The binder covered a patch on a PaaI family thioesterase from Lactobacillaceae, made up of a strand near the N-terminus, the end of a helix and the loops beside them. It was a 94-residue minibinder that met this surface mainly with its first helix and second strand. All structures and binding effects described here were computed, not measured.

Target sequence: MDLIKYLGIETIELTAQKVRLRLAVTPQVSQPAGLVHGGINCVLAETAASLGASYQLDKNQQAVGSQINTSHLCAVRQGWLWVQATPVRQGRRQEVWIARTYQKSPAETTSLSTVTLSIINST

Starting binder: SLRLMRNVKDLIAGIRFIIRLVGKENPDFARKLRKVVKKAKKIRSEKGLKKVMKELRKVFKEYERDMKRKGVPKFYRFTINPENADIVIREVPN

Computed backbone of the complex, before any changes:
Amino acid sequence: MDLIKYLGIETIELTAQKVRLRLAVTPQVSQPAGLVHGGINCVLAETAASLGASYQLDKNQQAVGSQINTSHLCAVRQGWLWVQATPVRQGRRQEVWIARTYQKSPAETTSLSTVTLSIINST
Amino acid sequence: SLRLMRNVKDLIAGIRFIIRLVGKENPDFARKLRKVVKKAKKIRSEKGLKKVMKELRKVFKEYERDMKRKGVPKFYRFTINPENADIVIREVPN
């Protein structure tokens, strides 16, 4: 069972220019104080950016995360946690995406990430 | 036209992504998708693009029927934006 399946991450929209995912807030994604673990924001952001970056790649290419920077803006306790990712730059060897997590709308951001992906040849 | 060739490129990229996403578990679907890619490379008109999109929708319906028949708990739904040939991928429960 991979991490995406383990965390229950669902694909809501996947295109080369926009990725939306969500997960249900359960104890599985929560830290001991009952809030969603901040690292879950990072997992959502990296997953969304990686899927979007992979959309237009050739079969011999792979998008691999090389850097993520996440600001955790609002605590999340229950309900659904969404991520929306859009590209800033889609270069031959590198892509940069912005990802926002939210519960109501992307404008009411609960975390903000930049994700850098390296485009590499896979064996 | 430049818009037409961009839409064809995006359609082909989307199909190839689907093959990577589910093709290993669905070899017949992948084979049919590869045949659509070959036809898409020959598109030179808007009418040709619409014809290939129509064929692709039939292949997507067949995949969805197969997933429902197999009783998988979740599968992908693929739809095509008719304005720009973008493929939108959604995960849906059976």
């Amino acid at each position: 069972m991979d991490l995406i399946k383990y965390l229950g991450i669902e694909t809501i929209e996947l295109t080369a220019q926009k990725v939306r995912l969500r997960l249900a807030v359960t104890p599985q994604v929560s830290q001991p104080a009952g809030l969603v673990h901040g690292g879950i924001n990072c997992v959502l952001a990296e997953t969304a950016a990686s899927l979007g970056a992979s959309y237009q790649l050739d079969k011999n290419q792979q998008a691999v995360g090389s850097q993520i920077n996440t600001s955790h803006l609002c605590a999340v306790r229950q309900g659904w946690l969404w991520v929306q990712a859009t590209p800033v730059r889609q270069g031959r060897r590198q892509e940069v995406w912005i990802a926002r997590t939210y519960q109501k709308s992307p404008a009411e951001t609960t975390s903000l990430s930049t994700v850098t992906l390296s485009i590499i040849n896979s064996t | 036209s430049l818009r037409l060739m961009r839409n064809v490129k995006d359609l082909i990229a989307g199909i190839r992504f689907i093959i990577r996403l589910v093709g290993k578990e669905n070899p017949d679907f992948a084979r049919k998708l590869r045949k659509v890619v070959k036809k898409a490379k020959k598109i030179r008109s808007e009418k040709g693009l619409k014809k290939v999109m129509k064929e692709l929708r039939k292949v997507f319906k067949e995949y969805e029927r197969d997933m429902k028949r197999k009783g998988v708990p979740k599968f992908y739904r693929f739809t095509i934006n008719p304005e720009n040939a973008d493929i939108v991928i959604r995960e849906v429960p059976n």

Each step made replacements in the parent sequence, meaning the best binder up to that point, and was judged against it.

## Step 1: Binder position 10

With asparagine in place of Asp10, the binder was predicted to be superior. The aspartate, on the first helix, had hydrogen-bonded to target Gln56, which asparagine only grazed. Meanwhile, binder Lys74 gained packing against its salt-bridge partner, target Glu10. These contacts did not clearly explain the improvement, but Asn10 was carried forward.

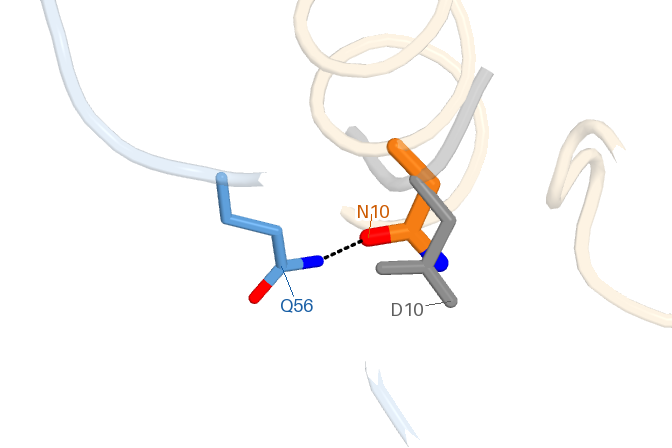
Asparagine (orange) in place of Asp10 (gray), with target Gln56 (blue). Only one of the repeated predictions is pictured each time, with dashes for its possible hydrogen bonds; the discussion ignores those that don't recur across predictions.

## Step 2: Binder positions 5 and 86

Relative to the parent sequence, arginine in place of Met5 and glutamate in place of Asp86 strengthened the predicted association. Position 5 had no lasting target contact either way. On the second strand, Asp86 had brushed target Tyr55, whereas the longer glutamate packed against target Thr15. That reach may have helped, though it was not tested alone. Both replacements were kept.

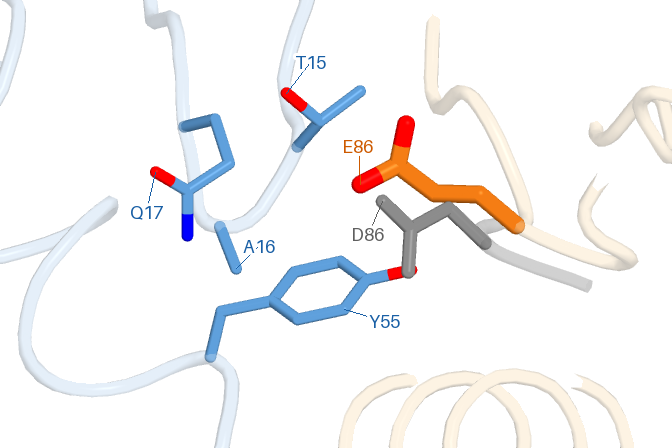
Glutamate in place of Asp86, with target Thr15, Ala16, Gln17 and Tyr55.

## Step 3: Binder positions 15 and 93

Methionine in place of Ile15 and serine in place of Pro93 improved modelled binding. Neither position, on the first helix and second strand respectively, held a steady target contact before or after, so the contacts offered no explanation. Both joined the parent sequence.

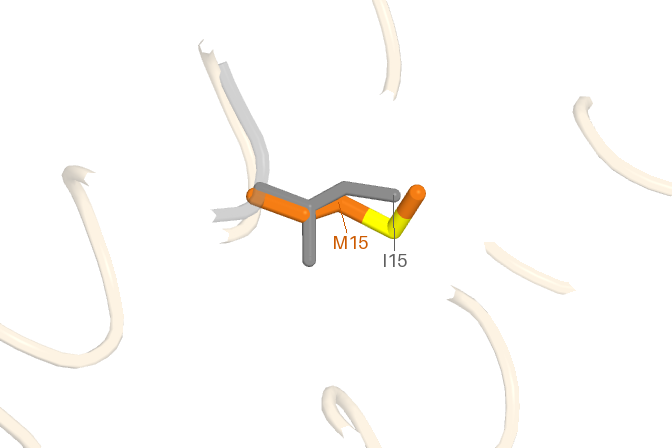
Methionine in place of Ile15, with no target residue close enough to draw.

## Step 4: Binder positions 10, 13 and 89

With aspartate in place of Asn10, leucine in place of Ala13 and histidine in place of Ile89, the binder was predicted to be far inferior. It could not be placed reliably on the target. Ile89 had paired backbones with target Leu14 and packed against it, a greasy contact that polar histidine may have suited poorly. Leucine could also have crowded target Tyr55 and Gln56, which Ala13 had skimmed. The set was dropped.

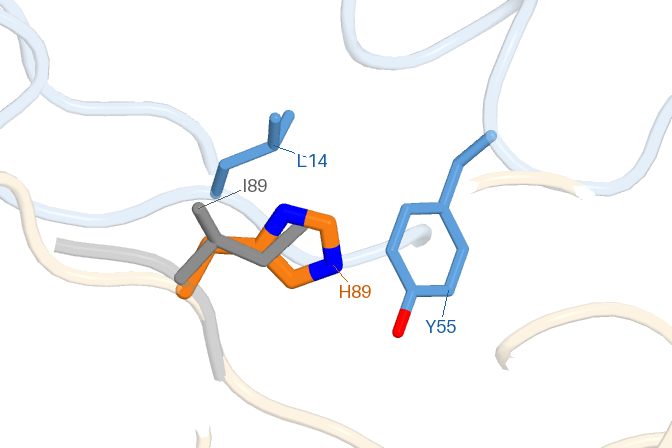
Histidine in place of Ile89, with target Leu14 and Tyr55.

## Step 5: Binder positions 17, 86 and 91

Compared with the parent sequence, leucine in place of Phe17, lysine in place of Glu86 and glutamine in place of Glu91 greatly weakened the predicted association. No trustworthy binding arrangement emerged. In the parent sequence, Phe17 on the first helix packed against target Leu14, Ser54 and Tyr55, Glu86 lay on target Thr15, and Glu91 hydrogen-bonded to the backbone of target Thr11. With all three changed, blame could not be assigned, and none was kept.

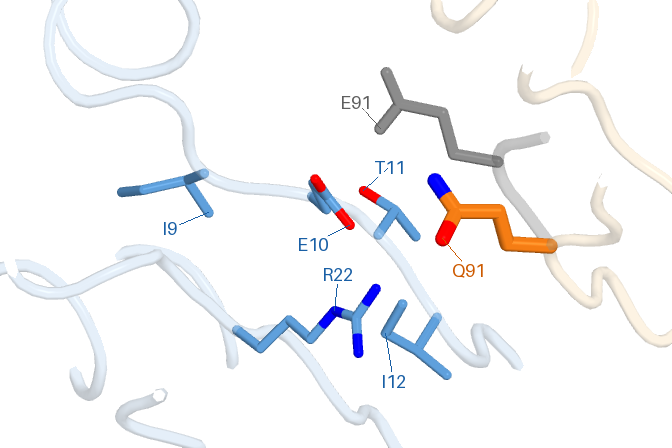
Glutamine in place of Glu91, with target Glu10, Thr11, Ile12 and Arg22.

## Step 6: Binder positions 14, 87 and 91

Phenylalanine in place of Gly14, serine in place of Ile87 and aspartate in place of Glu91 sharply reduced modelled binding. The binder's placement was again uncertain. Gly14 had sat just against target Tyr55, perhaps leaving no room for a ring. Ile87 had hydrogen-bonded to that tyrosine through its backbone, and serine, which favors strands less, may have loosened this anchor. The variant was discarded.

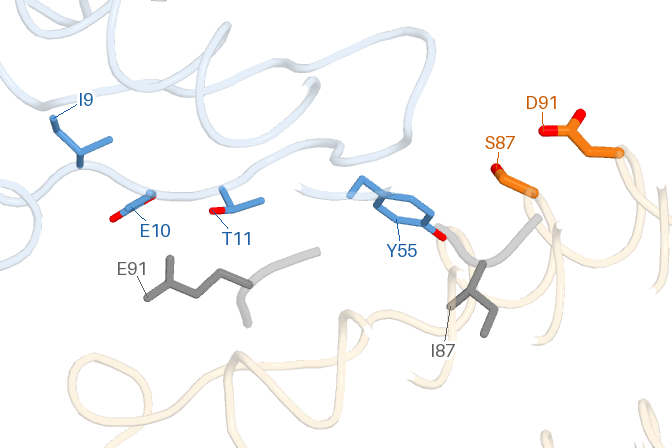
Aspartate in place of Glu91 and serine in place of Ile87, laid onto the earlier design's pose, with target Glu10, Thr11 and Tyr55.

## Step 7: Binder position 47

With glutamate in place of Lys47, the binder was predicted to be roughly equivalent. This third-helix position had no persistent target contact with either charge, which probably explained the indifference. Lys47 stayed.

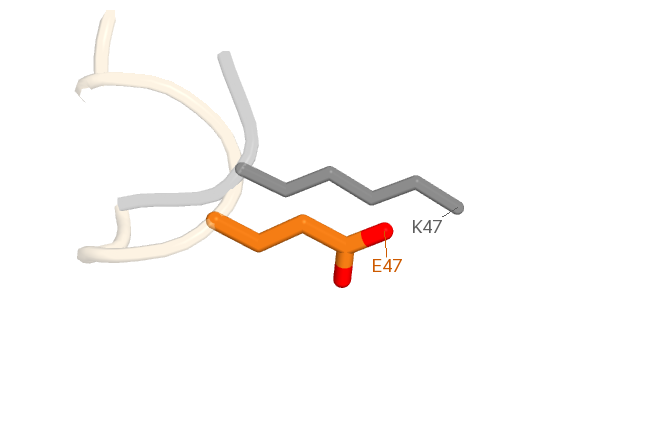
Glutamate in place of Lys47, with no target residue within drawing range.

## Step 8: Binder positions 82 and 83

Against the parent sequence, glutamate in place of Pro82 and lysine in place of Glu83 left the predicted association about the same. Neither loop position engaged the target steadily, before or after. The pair was not adopted.

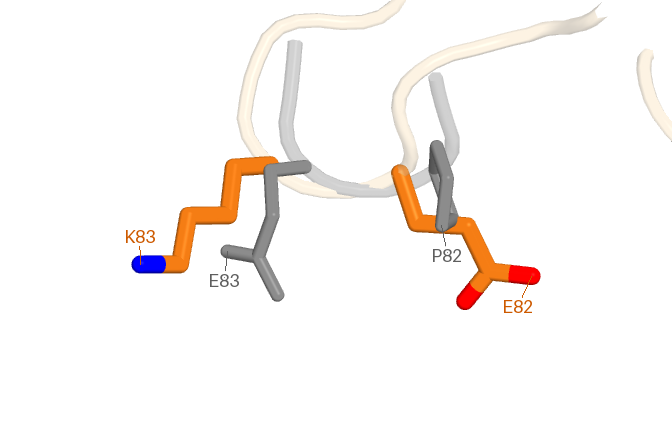
Glutamate in place of Pro82 and lysine in place of Glu83, with no target residue near enough to show.

## Step 9: Binder positions 13, 36 and 83

Proline in place of Ala13, alanine in place of Val36 and lysine in place of Glu83 strengthened modelled binding. Ala13 had only skimmed target Tyr55 and Gln56, while proline packed against Gln56. Binder Arg20 also gained packing against target Lys59. Proline often disrupts helices, but here its compact ring may have improved the fit. Position 36, in the second helix, and position 83 made no steady target contact, though indirect effects remained possible. All three were carried forward.

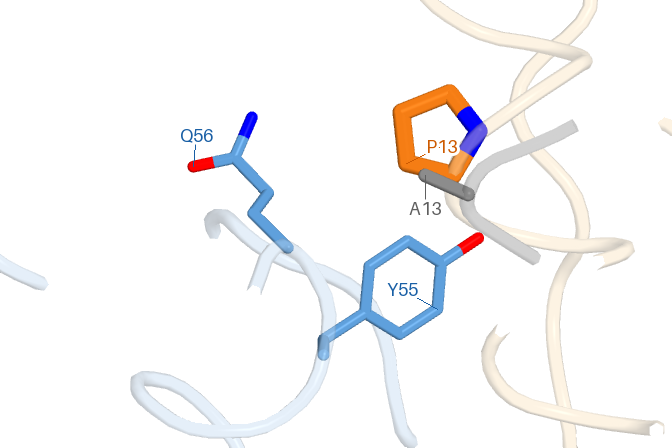
Proline in place of Ala13, with target Tyr55 and Gln56.

## Step 10: Binder position 17

With tryptophan in place of Phe17, the binder was predicted to be far inferior. The new ring still packed against target Leu14, Ser54 and Tyr55. However, binder Arg20 lost its hydrogen bond to target Ser54 and its packing on target Lys59, and binder Val88 came off target Thr15. The bulkier ring probably nudged its neighbors out of position. Phe17 stayed.

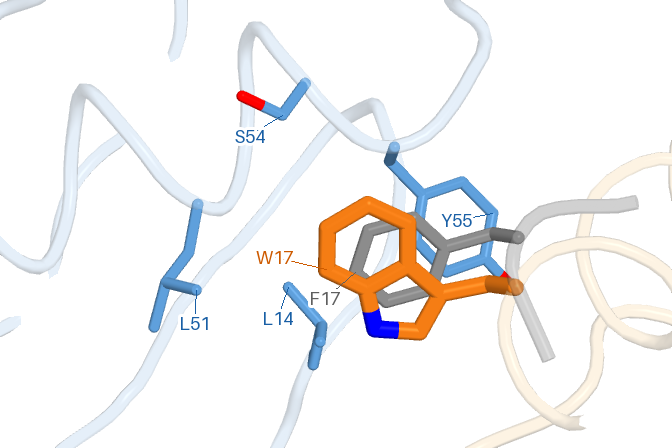
Tryptophan in place of Phe17, with target Leu14, Leu51, Ser54 and Tyr55.

## Step 11: Binder positions 17 and 91

Relative to the parent sequence, threonine in place of Phe17 and alanine in place of Glu91 greatly weakened the predicted association. Threonine reached only target Tyr55, and Ala91 paired with target Ile12 instead of Thr11, suggesting that the strand had slipped. Binder Arg20 lost its hold, and binder Lys74 came near the like-charged target Arg22. A new salt bridge between binder Arg90 and target Glu13 did not compensate, and the pair was dropped.

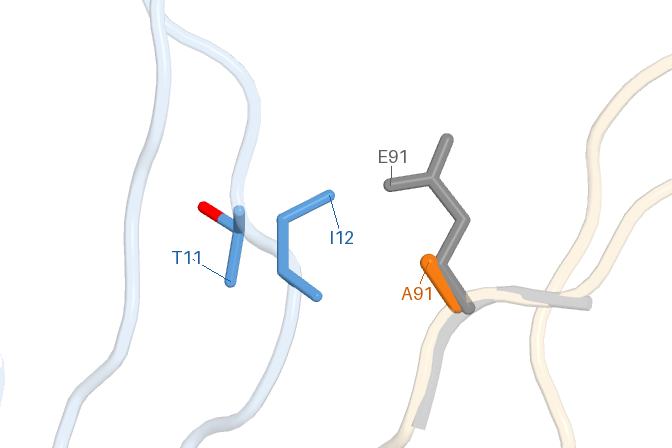
Alanine in place of Glu91, with the old binder laid onto the new pose beside target Thr11 and Ile12.

## Step 12: Binder positions 74 and 90

Tyrosine in place of Lys74 and glutamate in place of Arg90 weakened modelled binding. Tyrosine, on the first strand, could not maintain the salt bridge to target Glu10. Glu90 only brushed target Thr11 and Ile12, where arginine had packed on Ile12, and binder Arg20 left target Lys59. Losing positive charge beside an acidic target strand plausibly hurt. Neither was kept.

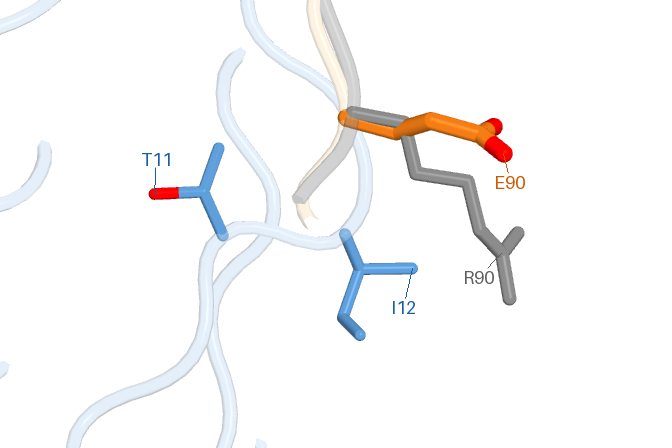
Glutamate in place of Arg90, with target Thr11 and Ile12.

## Step 13: Binder positions 17, 20 and 86

With leucine in place of Phe17, phenylalanine in place of Arg20 and histidine in place of Glu86, the binder was predicted to be much poorer. No dependable pose was found. Arg20 had hydrogen-bonded to the backbone of target Ser54 and Leu57, at the end of the target helix, which a phenyl ring cannot do. The packing of Phe17 and Glu86 was also at stake, so the cause remained open. The parent sequence stood.

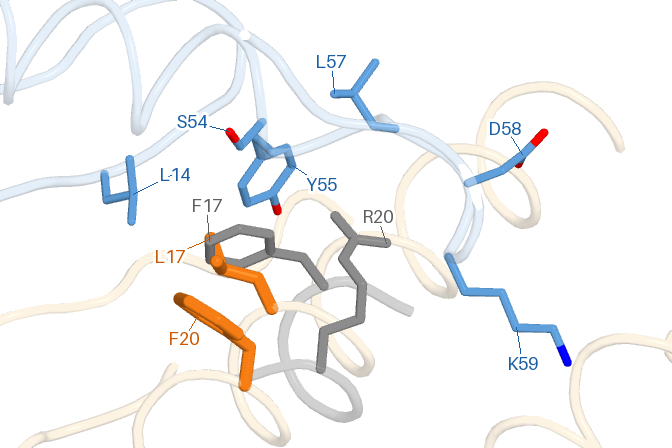
Leucine in place of Phe17 and phenylalanine in place of Arg20, with target Leu14, Ser54, Tyr55, Leu57 and Lys59.

## Step 14: Binder positions 74 and 87

Compared with the parent sequence, histidine in place of Lys74 and phenylalanine in place of Ile87 greatly weakened the predicted association. Histidine, shorter and mostly neutral, lost the salt bridge to target Glu10. Phe87 retained the backbone hydrogen bond to target Tyr55, but its bulk may have disturbed the fit: binder Glu86 left target Thr15, and binder Arg20 left target Leu57 and Lys59. Both replacements were dropped.

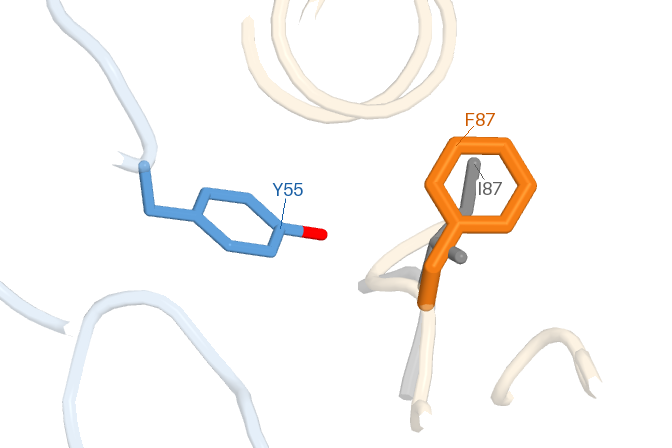
Phenylalanine in place of Ile87, with target Tyr55.

## Step 15: Binder positions 13 and 86

Alanine in place of Pro13 and aspartate in place of Glu86 sharply reduced modelled binding. Both restored starting residues. Alanine still packed on target Gln56, but aspartate lost target Thr15. This fitted the idea from step 2 that position 86 needed glutamate's reach, although losing proline could also have mattered. Pro13 and Glu86 stayed.

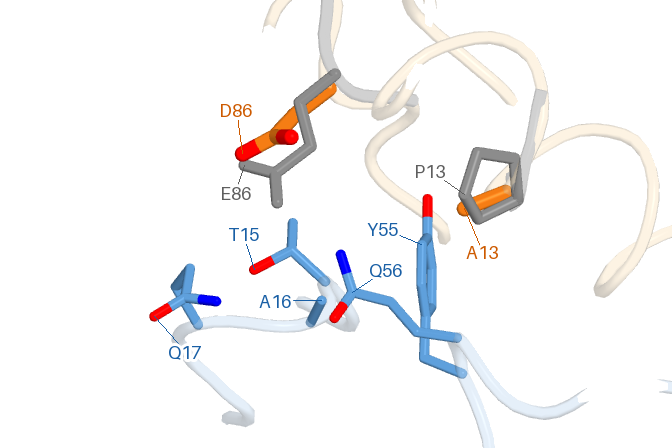
Alanine in place of Pro13 and aspartate in place of Glu86, with target Thr15, Ala16, Tyr55 and Gln56.

## Step 16: Binder positions 17 and 91

With leucine in place of Phe17 and aspartate in place of Glu91, the binder was predicted to be inferior. Aspartate preserved the contacts with target Thr11, but leucine reached only target Tyr55, probably underfilling the site. Binder Arg20 lost its bond to target Ser54, and binder Lys74 lost its salt bridge. New contacts from binder Glu86 to target Ala16 and binder Val88 to target Glu13 did not make up the difference. Neither replacement was retained.

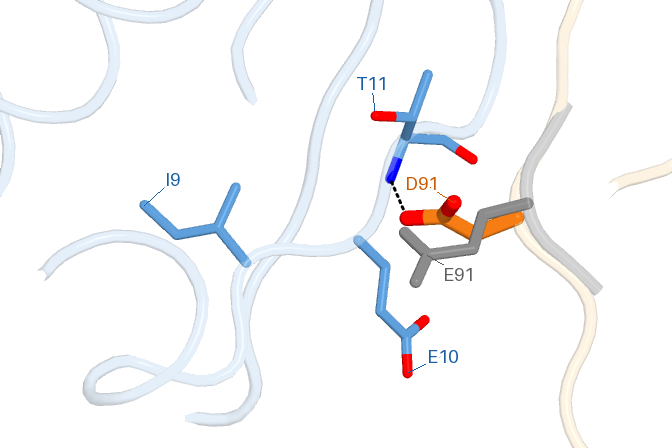
Aspartate in place of Glu91, with target Ile9, Glu10 and Thr11.

## Step 17: Binder positions 86, 88 and 91

Against the parent sequence, tyrosine in place of Glu86, serine in place of Val88 and lysine in place of Glu91 greatly weakened the predicted association. Tyr86 packed on target Ala16 instead of Thr15, the small Ser88 only grazed target Leu14 and Thr15, and Lys91 paired with target Ile12 instead of Thr11. The strand seemed to have shifted, and the binder's Phe17 and Arg20 also lost contacts. The set was discarded.

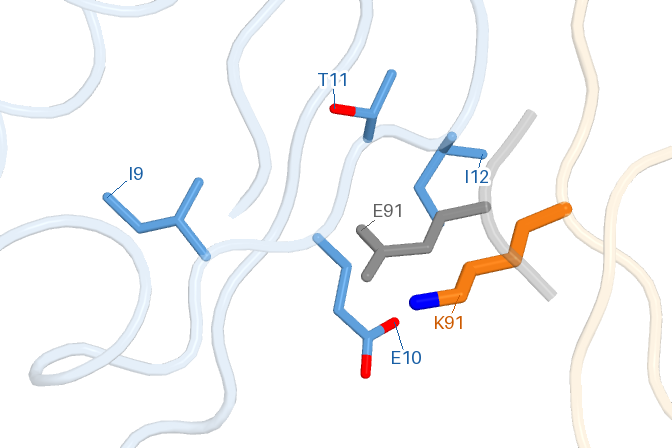
Lysine in place of Glu91, with target Ile9, Glu10, Thr11 and Ile12.

## Step 18: Binder position 20

Tyrosine in place of Arg20 weakened modelled binding. Arginine had hydrogen-bonded to the backbone of target Ser54 and Leu57 and packed on target Lys59, whereas tyrosine held no steady contact. A long, flexible hydrogen-bond donor probably suited the carbonyls at this helix end better than a rigid ring. Arg20 stayed.

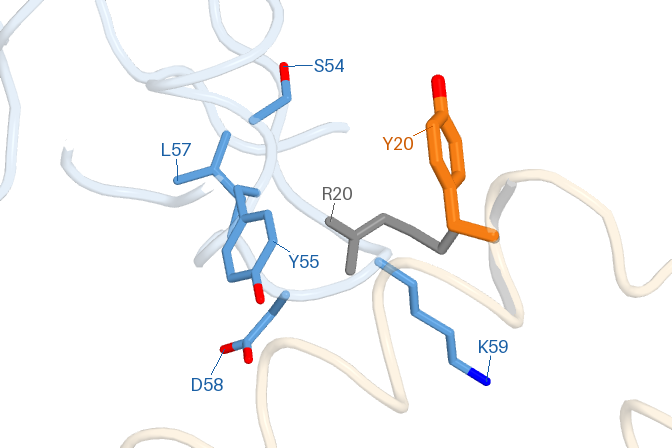
Tyrosine in place of Arg20, with target Ser54, Tyr55, Leu57, Asp58 and Lys59.

## Step 19: Binder positions 17 and 88

With tyrosine in place of Phe17 and glutamine in place of Val88, the binder was predicted to be inferior. Tyrosine kept the packing on target Leu14, Ser54 and Tyr55, and glutamine kept target Thr15 while adding target Glu13. The contacts did not explain the decline, though burying polar groups may have been costly. Neither was adopted.

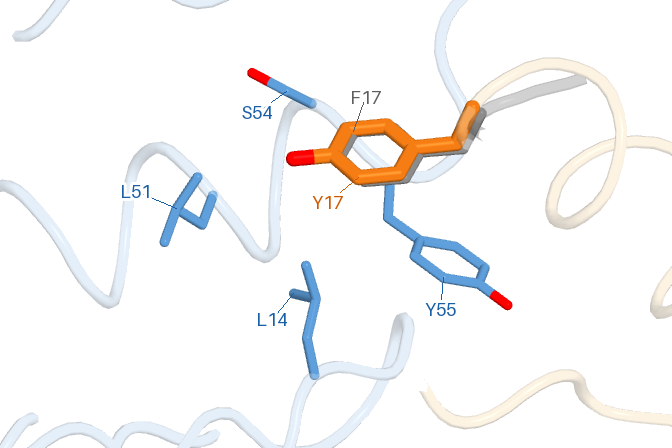
Tyrosine in place of Phe17, with target Leu14, Leu51, Ser54 and Tyr55.

## What the predictions favored

The best design came from step 9. It was predicted to bind far better than the start, with a confidently modelled interface, and carried Arg5, Asn10, Pro13, Met15, Ala36, Lys83, Glu86 and Ser93 as replacements.

Final binder: SLRLRRNVKNLIPGMRFIIRLVGKENPDFARKLRKAVKKAKKIRSEKGLKKVMKELRKVFKEYERDMKRKGVPKFYRFTINPKNAEIVIREVSN

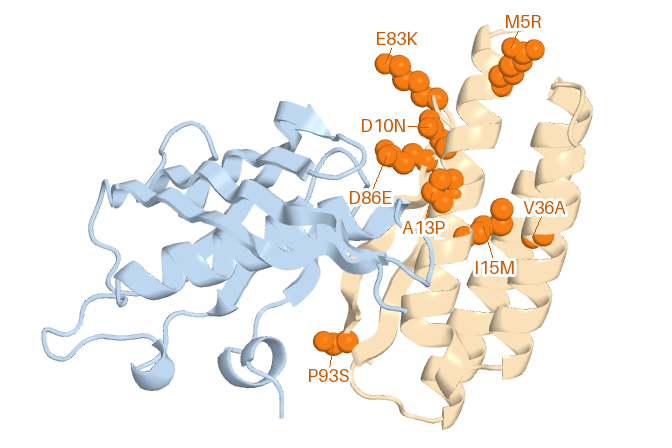
The final complex, with the target in pale blue, the binder in pale orange and side chains that differ from the start as orange spheres.

On the binder's first helix, the predictions favored phenylalanine at 17 against target Leu14, Ser54 and Tyr55, and arginine at 20 bonding to the backbone of target Ser54 and Leu57. Single replacements supported both. Near target Gln56, they favored neutral asparagine at 10 and, less certainly, compact proline at 13.

Along the binder's strands, the evidence came from combined replacements. It favored Lys74 opposite target Glu10, Glu86 and Val88 on target Thr15, Ile87 beside target Tyr55, hydrophobic Ile89 on target Leu14, Arg90 on target Ile12, and an acidic residue at 91, preferably glutamate, paired with target Thr11.

The changes to avoid, by these predictions, were a larger, smaller or more polar side chain at 17, a ring at 20, a shorter acid at 86, loss of positive charge at 74 and 90, and replacements that shifted the strand pairing.